# Fitting a nanobody to the helix and strand of a GYD family protein

A surface that mixes oily and charged side chains poses a chemical problem. A binder must shield the hydrocarbon from water without burying charges that have no partner. The site considered here, on a GYD family protein, sets isoleucine and leucine among arginine, lysine and glutamate. The structures and binding effects described below all come from computation, and none has been measured.

The target sequence is: MKYICLMKFRKKPTREMISQNLEWIEKDKKMGVKIDAIYWTLGRYDAVVIFDAPDEKTAMRMGLERAENLSAETMVAIPAEEARRLVE

The starting binder, a nanobody, is: QVQLQESGGGLVQAGGSLRLTCALSERTIDDYLVGWFRQPPGKEREFVASLFGPSGTTHYTDSVKGRFTISRDNAENTLYLQMNSLKTEDTAVYYCAARDLWDFSSNDEFDYWGQGTQVTVSS

The two are predicted to dock like this:
């Protein structure tokens, strides 16, 4: 299942926060997460992550693990080609 | 991209010690999962030890636990393998390897390799 996550930093990112997130990414991969892209962004949000996860509980765990430092809006996503077929 | 250069191999008697060095260039160790592999004569390359650059967390294959220590020097951007209580079965070409933690592809393999350094343990 594809997910798109919009994130805001609750406080300035530190080297320790970045290191912890790299460790969480490795853990997430072992649970079946595949990261397509990560961007830090300008505007209302500070980062966006596009990923596949095996289920919604895995996607939720990723947000909960990071919640002290990041607020997250996680959306289930369907490729546009697939979604088009739903309105034919 | 990151370049890796091993040194410190040689001939040593059983029970002796050697320290292998891997110099990293272009990028800092903090961006990588780094490690040591070895290829014994006539055998496949096998995992020895790894160090997670961001945290310094280490992992060892069972046959070297308590005898080998992986470490780093961030100021010199250098990875080490301290090999103590060497045995004849430790004879191999030793390789330094790295995986870029900022490359988020699904490939979890080590992508960057040094040329190798020979370690020979005589009885």
């Amino acid at each position: 299942m594809k997910y798109i996550c919009l994130m805001k930093f609750r406080k300035k990112p530190t080297r320790e926060m970045i290191s912890q997130n790299l460790e969480w990414i490795e853990k997430d991969k072992k649970m079946g997460v595949k990261i397509d892209a990560i961007y830090w962004t300008l505007g209302r949000y500070d980062a966006v992550v596009i990923f596949d996860a095996p289920d919604e509980k895995t996607a939720m765990r990723m947000g909960l693990e990071r919640a002290e430092n990041l607020s997250a809006e996680t959306m289930v996503a369907i490729p546009a080609e697939e979604a088009r077929r739903l309105v034919e | 991209q990151v370049q890796l250069q091993e040194s410190g191999g040689g001939l040593v008697q059983a029970g002796g010690s050697l320290r292998l060095t891997c110099a990293l260039s272009e990028r800092t160790i903090d961006d990588y999962l780094v490690g040591w592999f070895r290829q014994p004569p006539g055998k496949e390359r096998e995992f020895v030890a790894s160090l997670f650059g961001p945290s310094g967390t280490t992992h060892y294959t069972d046959s070297v636990k308590g005898r080998f220590t992986i470490s780093r020097d961030n100021a010199e951007n250098t990875l080490y393998l301290q090999m103590n209580s060497l045995k004849t079965e430790d004879t191999a070409v030793y390789y330094c390897a790295a995986r870029d933690l900022w490359d988020f592809s699904s490939n979890d393999e080590f992508d960057y390799w040094g040329q190798g350094t020979q370690v020979t343990v005589s009885s």

Residues are numbered sequentially along each chain, without an antibody numbering scheme. The target offers a helical stretch from Arg15 to Lys29 and a strand bearing Ile35 and Ile38.

The binder meets them with its three loops. In CDR1, Asp30 forms a salt bridge with the target's Arg15. In CDR2, Phe52, Pro54 and Ser55 lie along the helix. In CDR3, Trp102 and Phe104 cover hydrophobic side chains, while Arg99 and Asp108 pair with the target's Glu26 and Lys29, respectively. Each round makes one substitution in the best design so far and is judged against that design.

## Contacts across the three loops

Round 1 makes T28F in CDR1, where the binder's Thr28 has no lasting contact with the target. Carrying T28F, the nanobody is predicted to be a stronger binder than the starting design. The new ring only grazes the target's Arg15. Aromatic rings can interact favorably with arginine's flat, charged end, although so light a touch may not explain the whole gain. T28F is carried forward.

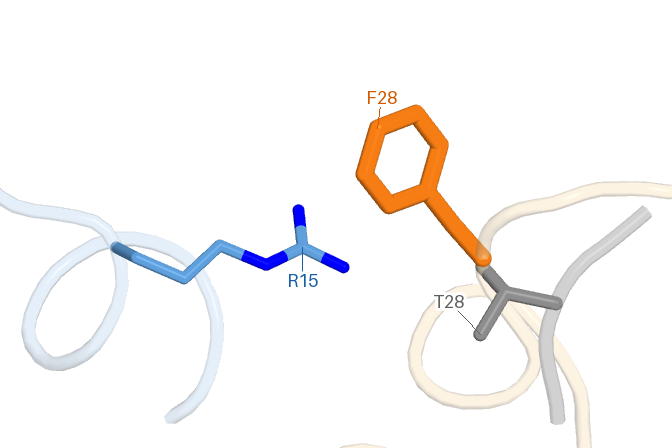
The T28F substitution near the target's Arg15, with the old side chain in gray, the new one in orange and the target residue in blue. Here and below, any dashes link polar atoms that lie close in one sampled model; only those that persist from model to model count as bonds in the text.

Round 2 makes F104L in CDR3, where Phe104 rests against the target's Ile25, Ile35 and Ile38. The F104L variant shows greatly reduced predicted binding. No reliable bound arrangement emerges, so its contacts cannot be read. Leucine is hydrophobic too, but may lack the breadth to cover this patch between helix and strand. Phe104 stays.

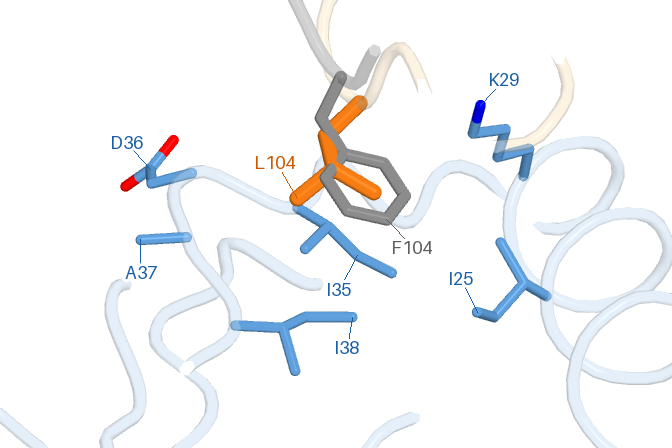
F104L, shown with the target's Ile25, Lys29 and Ile35 through Ile38.

Round 3 makes L33T in CDR1, replacing a leucine that has no steady contact with the target. In the L33T variant, the binder's modelled hold is stronger. Thr33 makes no steady contact either, but Phe28 now settles against the target's Arg15 and Trp102 reaches its Ile38, while Phe52 loses touch with its Leu22. The effect is presumably indirect, with the smaller, more polar residue altering how the loops sit. The best design so far now carries T28F and L33T.

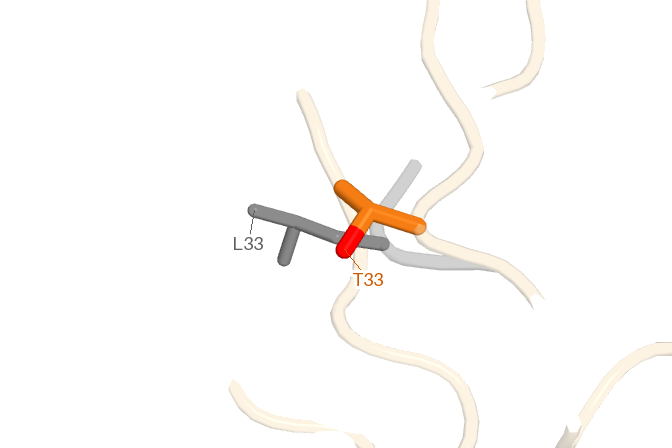
L33T, with no target residue near enough to be drawn.

Round 4 makes F28V, replacing the ring that lies against the target's Arg15. This substitution weakens the computed affinity. Val28 has no lasting target contact. The binder also loses a salt bridge that its Asp31 makes to Arg15 in the best design so far, along with the contact between Trp102 and the target's Ile38. Valine is probably too short to stand in for the ring, and Phe28 is retained.

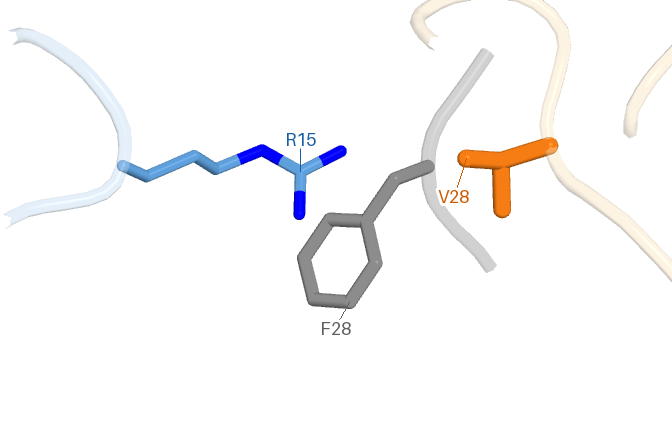
F28V beside the target's Arg15.

Round 5 makes F52L in CDR2, where Phe52 lies across the target's Glu23 and Glu26. Predicted binding with F52L worsens. Leu52 only brushes those glutamates. Asp30 takes over from Asp31 in pairing with the target's Arg15, and Leu101 gains contact with its Glu26, but Trp102 leaves its Ile38. Glutamate has a hydrocarbon stem beneath its charge, and a broad ring likely covers such stems better than leucine does. Phe52 is kept.

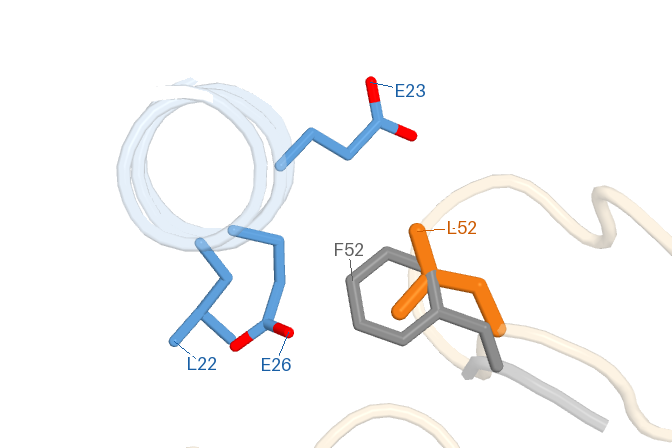
F52L among the target's Leu22, Glu23 and Glu26.

Round 6 makes F28P, again removing the ring from the target's Arg15. Carrying F28P, the nanobody is expected to be a much weaker binder than the best design so far. Pro28 makes no steady target contact, and Trp102 loses the target's Ile38, although Phe52 regains its Leu22 and Ser55 hydrogen-bonds to its Glu23. Proline restricts the backbone and lacks an amide hydrogen, so it may distort CDR1 as well as forfeit the ring. The substitution is discarded.

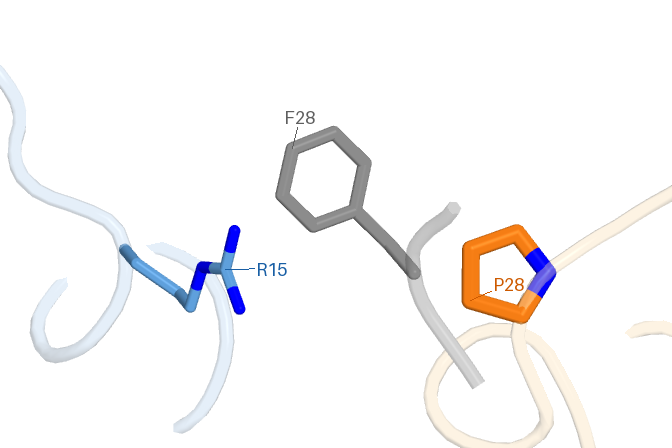
F28P with the target's Arg15.

Round 7 makes F28T, exchanging the ring on the target's Arg15 for the original threonine while keeping Thr33. The F28T variant shows reduced binding in the model. Thr28 has no lasting target contact, and the salt bridge to Arg15 passes from Asp31 to Asp30. Phe52 recovers the target's Leu22, while Trp102 loses its Ile38. The ring therefore appears to contribute even with Thr33 present, and it stays.

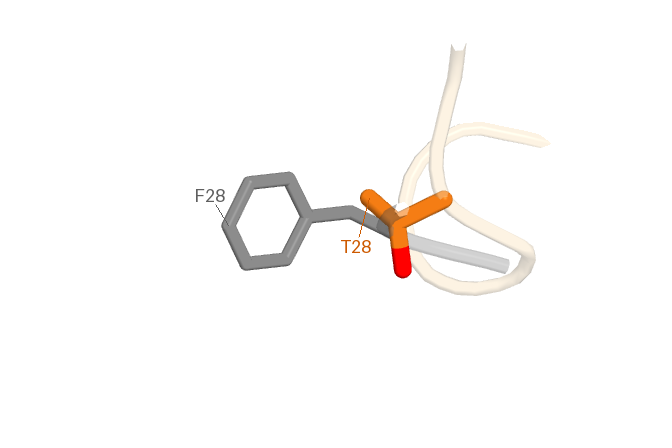
F28T, with the earlier binder laid onto the new pose and no target residue close enough to draw.

## The CDR3 loop

Round 8 makes N107T, at an asparagine with no steady target contact. In the N107T variant, the binder's predicted hold is essentially unchanged. Thr107 also stays clear of the target, so exchanging one small polar side chain for another probably matters little here. The design keeps Asn107.

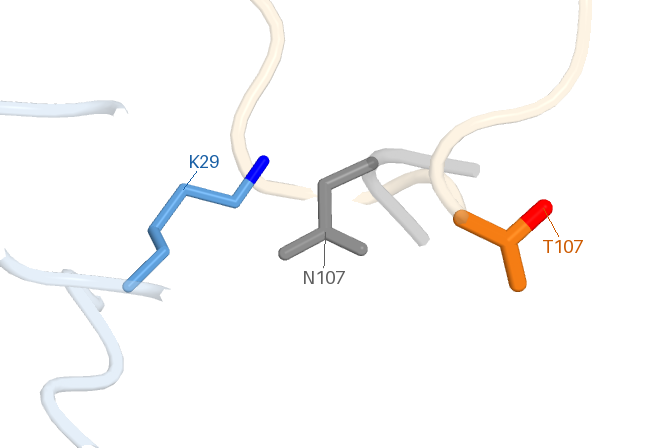
N107T near the target's Lys29.

Round 9 makes F104L in the design that now contains Thr33, with Phe104 still covering the target's Ile25, Ile35 and Ile38. The substitution lowers the predicted affinity, though less severely than in round 2. This time the contacts can be read: Leu104 touches the target's Ile35, Ala37 and Ile38, but not Ile25. It seems able to sit on the strand without spanning the gap to the helix. Phe104 remains.

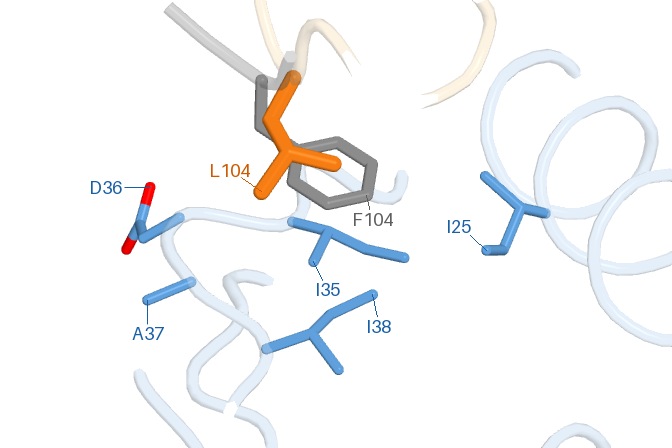
F104L with the target's Ile25 and Ile35 through Ile38.

Round 10 makes F104I, putting isoleucine in place of the same ring between helix and strand. Computed binding with F104I worsens sharply. Ile104 touches the target's Ile35 and Ala37 but misses Ile25 and Ile38, and Trp102 loses Ile38 as well. Leucine and isoleucine are isomers, so the heavier penalty suggests that shape matters alongside hydrophobicity. The substitution is not kept.

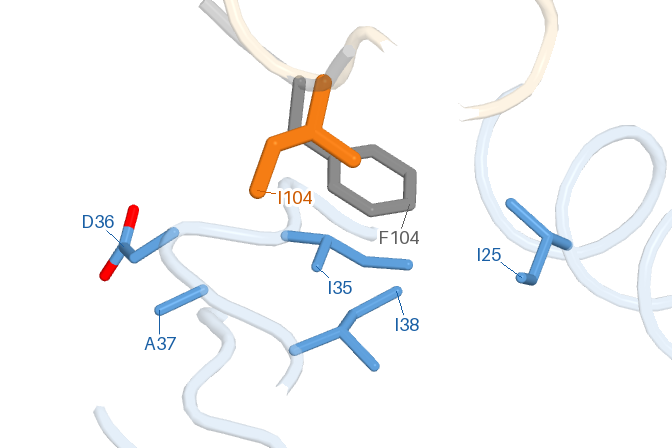
F104I with the target's Ile25 and Ile35 through Ile38.

Round 11 makes L101R, where the binder's Leu101 nestles against the target's Leu22. Carrying L101R, the nanobody is predicted to bind far more weakly than the best design so far. No trustworthy bound arrangement is found, so the cause is uncertain. A plausible one is that arginine brings a bulky, strongly hydrated charge into a nonpolar contact. Leu101 stays.

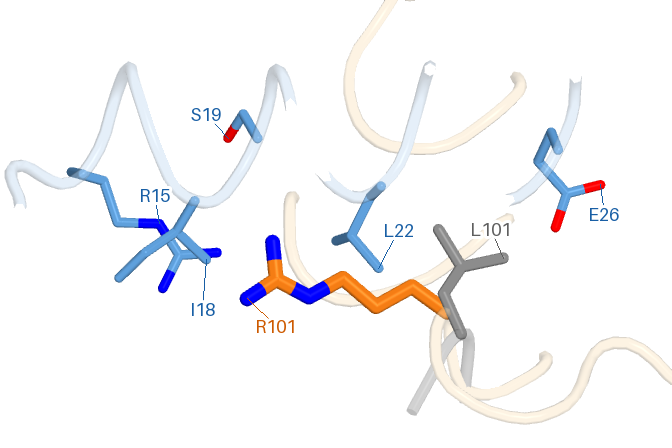
The L101R variant laid onto the earlier design's pose, with the target's Arg15, Ile18, Ser19, Leu22 and Glu26.

## The helix face and the neighboring strand

Round 12 makes D31E in CDR1, where Asp31 forms a salt bridge with the target's Arg15. The D31E variant shows improved predicted binding. Glu31 keeps the bridge and also lies against the target's Leu22, although Trp102 gives up its contact with the target's Ile18. The extra methylene group probably lets one side chain do two jobs, pairing at its tip and packing along its stem. D31E joins T28F and L33T in the best design so far.

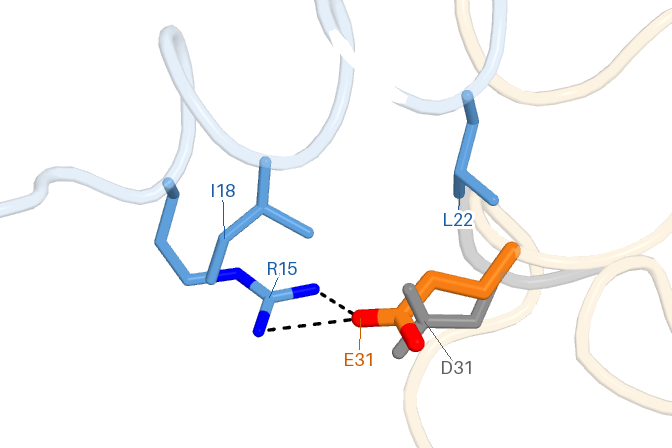
D31E with the target's Arg15, Ile18 and Leu22.

Round 13 makes F104V, at the ring that contacts the target's Ile25, Ile35 and Ile38. In the F104V variant, the binder's modelled hold is weaker. Val104 keeps Ile35 and Ile38 but falls short of Ile25. Valine is smaller than isoleucine yet costs less here, albeit in a design that now has Glu31, so size alone does not order these results. What the readable replacements share is the loss of Ile25, which suggests that the ring's reach is important. Phe104 is retained.

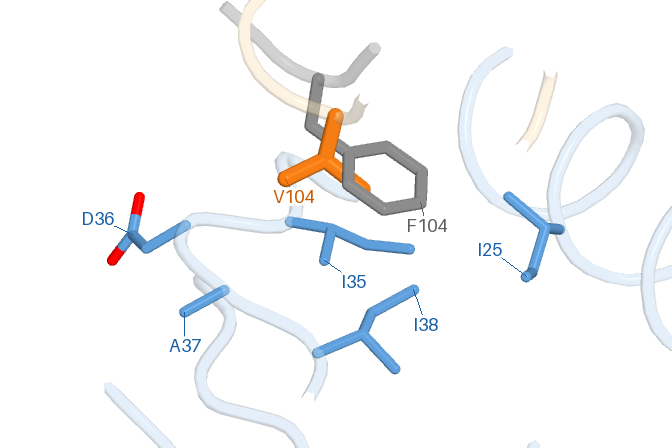
F104V with the target's Ile25 and Ile35 through Ile38.

Round 14 makes P54S in CDR2, where Pro54 sits against the target's Ser19 and Leu22. This substitution greatly weakens the computed affinity. Ser54 still touches Ser19 but loses Leu22. New hydrogen bonds join Ser54 and Ser55 to the target's Glu23, and Asp30 to its Ser19. Exposed hydrogen bonds compete with water, and these likely cannot repay the loss of proline's nonpolar contact and rigidity. Pro54 is kept.

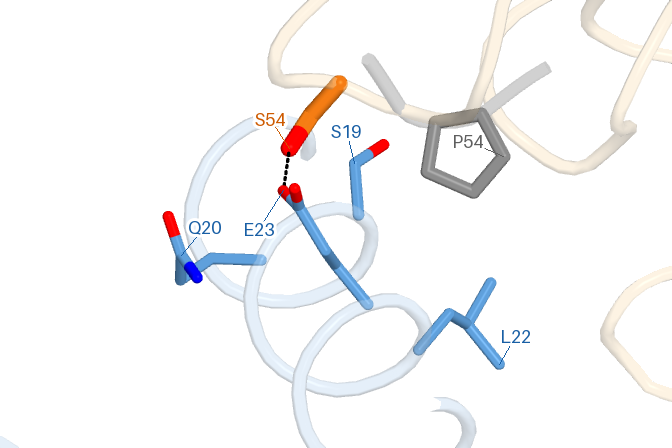
P54S with the target's Ser19, Gln20, Leu22 and Glu23.

## CDR1 around the target's Arg15

Round 15 makes D30I, replacing an aspartate that pairs with the target's Arg15. Predicted binding with D30I falls steeply. Ile30 cannot form a salt bridge and only skims the target's Leu22. Glu31 loses its own bridge to Arg15, while Pro54 gains a backbone hydrogen bond to the target's Ser19. The arginine is left without its acidic partners, which probably accounts for the large penalty. Asp30 stays.

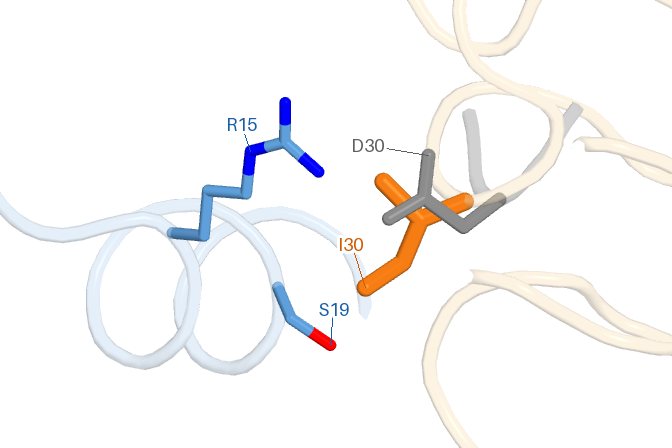
D30I near the target's Arg15 and Ser19.

Round 16 makes D30S, at the same acidic partner of the target's Arg15. Carrying D30S, the nanobody is expected to be a weaker binder than the best design so far. Ser30 makes only a glancing contact with the target's Leu22, but the Glu31 bridge survives, which may explain why the loss is smaller than with isoleucine. Both results point to a need for negative charge, and Asp30 is retained.

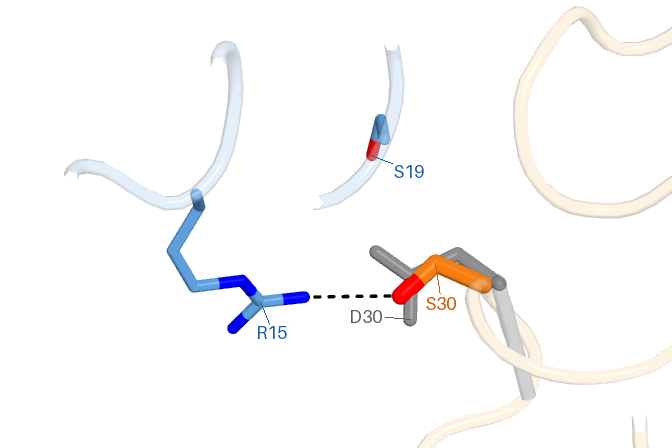
D30S near the target's Arg15 and Ser19.

Round 17 makes F28E, replacing the ring against the target's Arg15 with an acid. The F28E variant shows reduced computed binding. Glu28 does form a salt bridge with Arg15. With Asp30 and Glu31 already serving that arginine, however, further negative charge probably adds less than the ring's packing did. Phe28 stays.

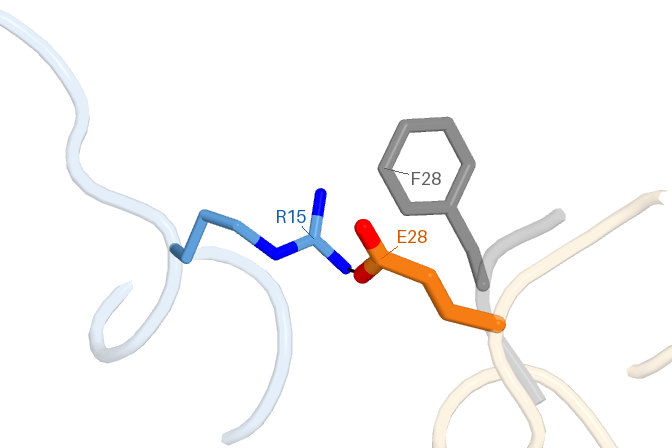
F28E beside the target's Arg15.

## What this surface asks of a binder

The best design overall carries T28F, L33T and D31E. It is predicted to bind far better than the starting nanobody, and its interface is modelled with moderate confidence.

Its sequence is: QVQLQESGGGLVQAGGSLRLTCALSERFIDEYTVGWFRQPPGKEREFVASLFGPSGTTHYTDSVKGRFTISRDNAENTLYLQMNSLKTEDTAVYYCAARDLWDFSSNDEFDYWGQGTQVTVSS

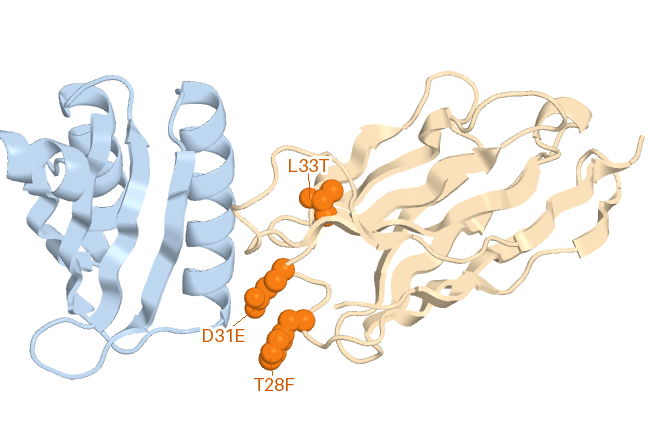
The whole final complex, with the target in pale blue, the binder in pale orange and the side chains that differ from the start as orange spheres.

Around the target's Arg15, the predictions favor an aromatic ring at binder position 28 and acids at 30 and 31, with glutamate at 31 long enough to touch the target's Leu22 as well. Threonine is preferred to leucine at binder position 33, apparently for indirect reasons.

Along the helix, they favor nonpolar cover for the target's Leu22 from Pro54 and Leu101, and the broad ring of Phe52 over its Glu23 and Glu26. Trp102 also rests on Leu22, Ser55 touches Glu23, and Arg99 pairs with Glu26 despite lying near the like charge of the target's Lys29, but these binder positions remain untested. Between helix and strand, phenylalanine is favored at position 104, where it spans the target's Ile25, Ile35 and Ile38.

The predictions argue against shrinking the rings at 28, 52 and 104, putting proline at 28, removing the charge at 30, or placing serine at 54 or arginine at 101. On this surface, a new hydrogen bond or salt bridge is not predicted to make up for the packing surrendered to obtain it.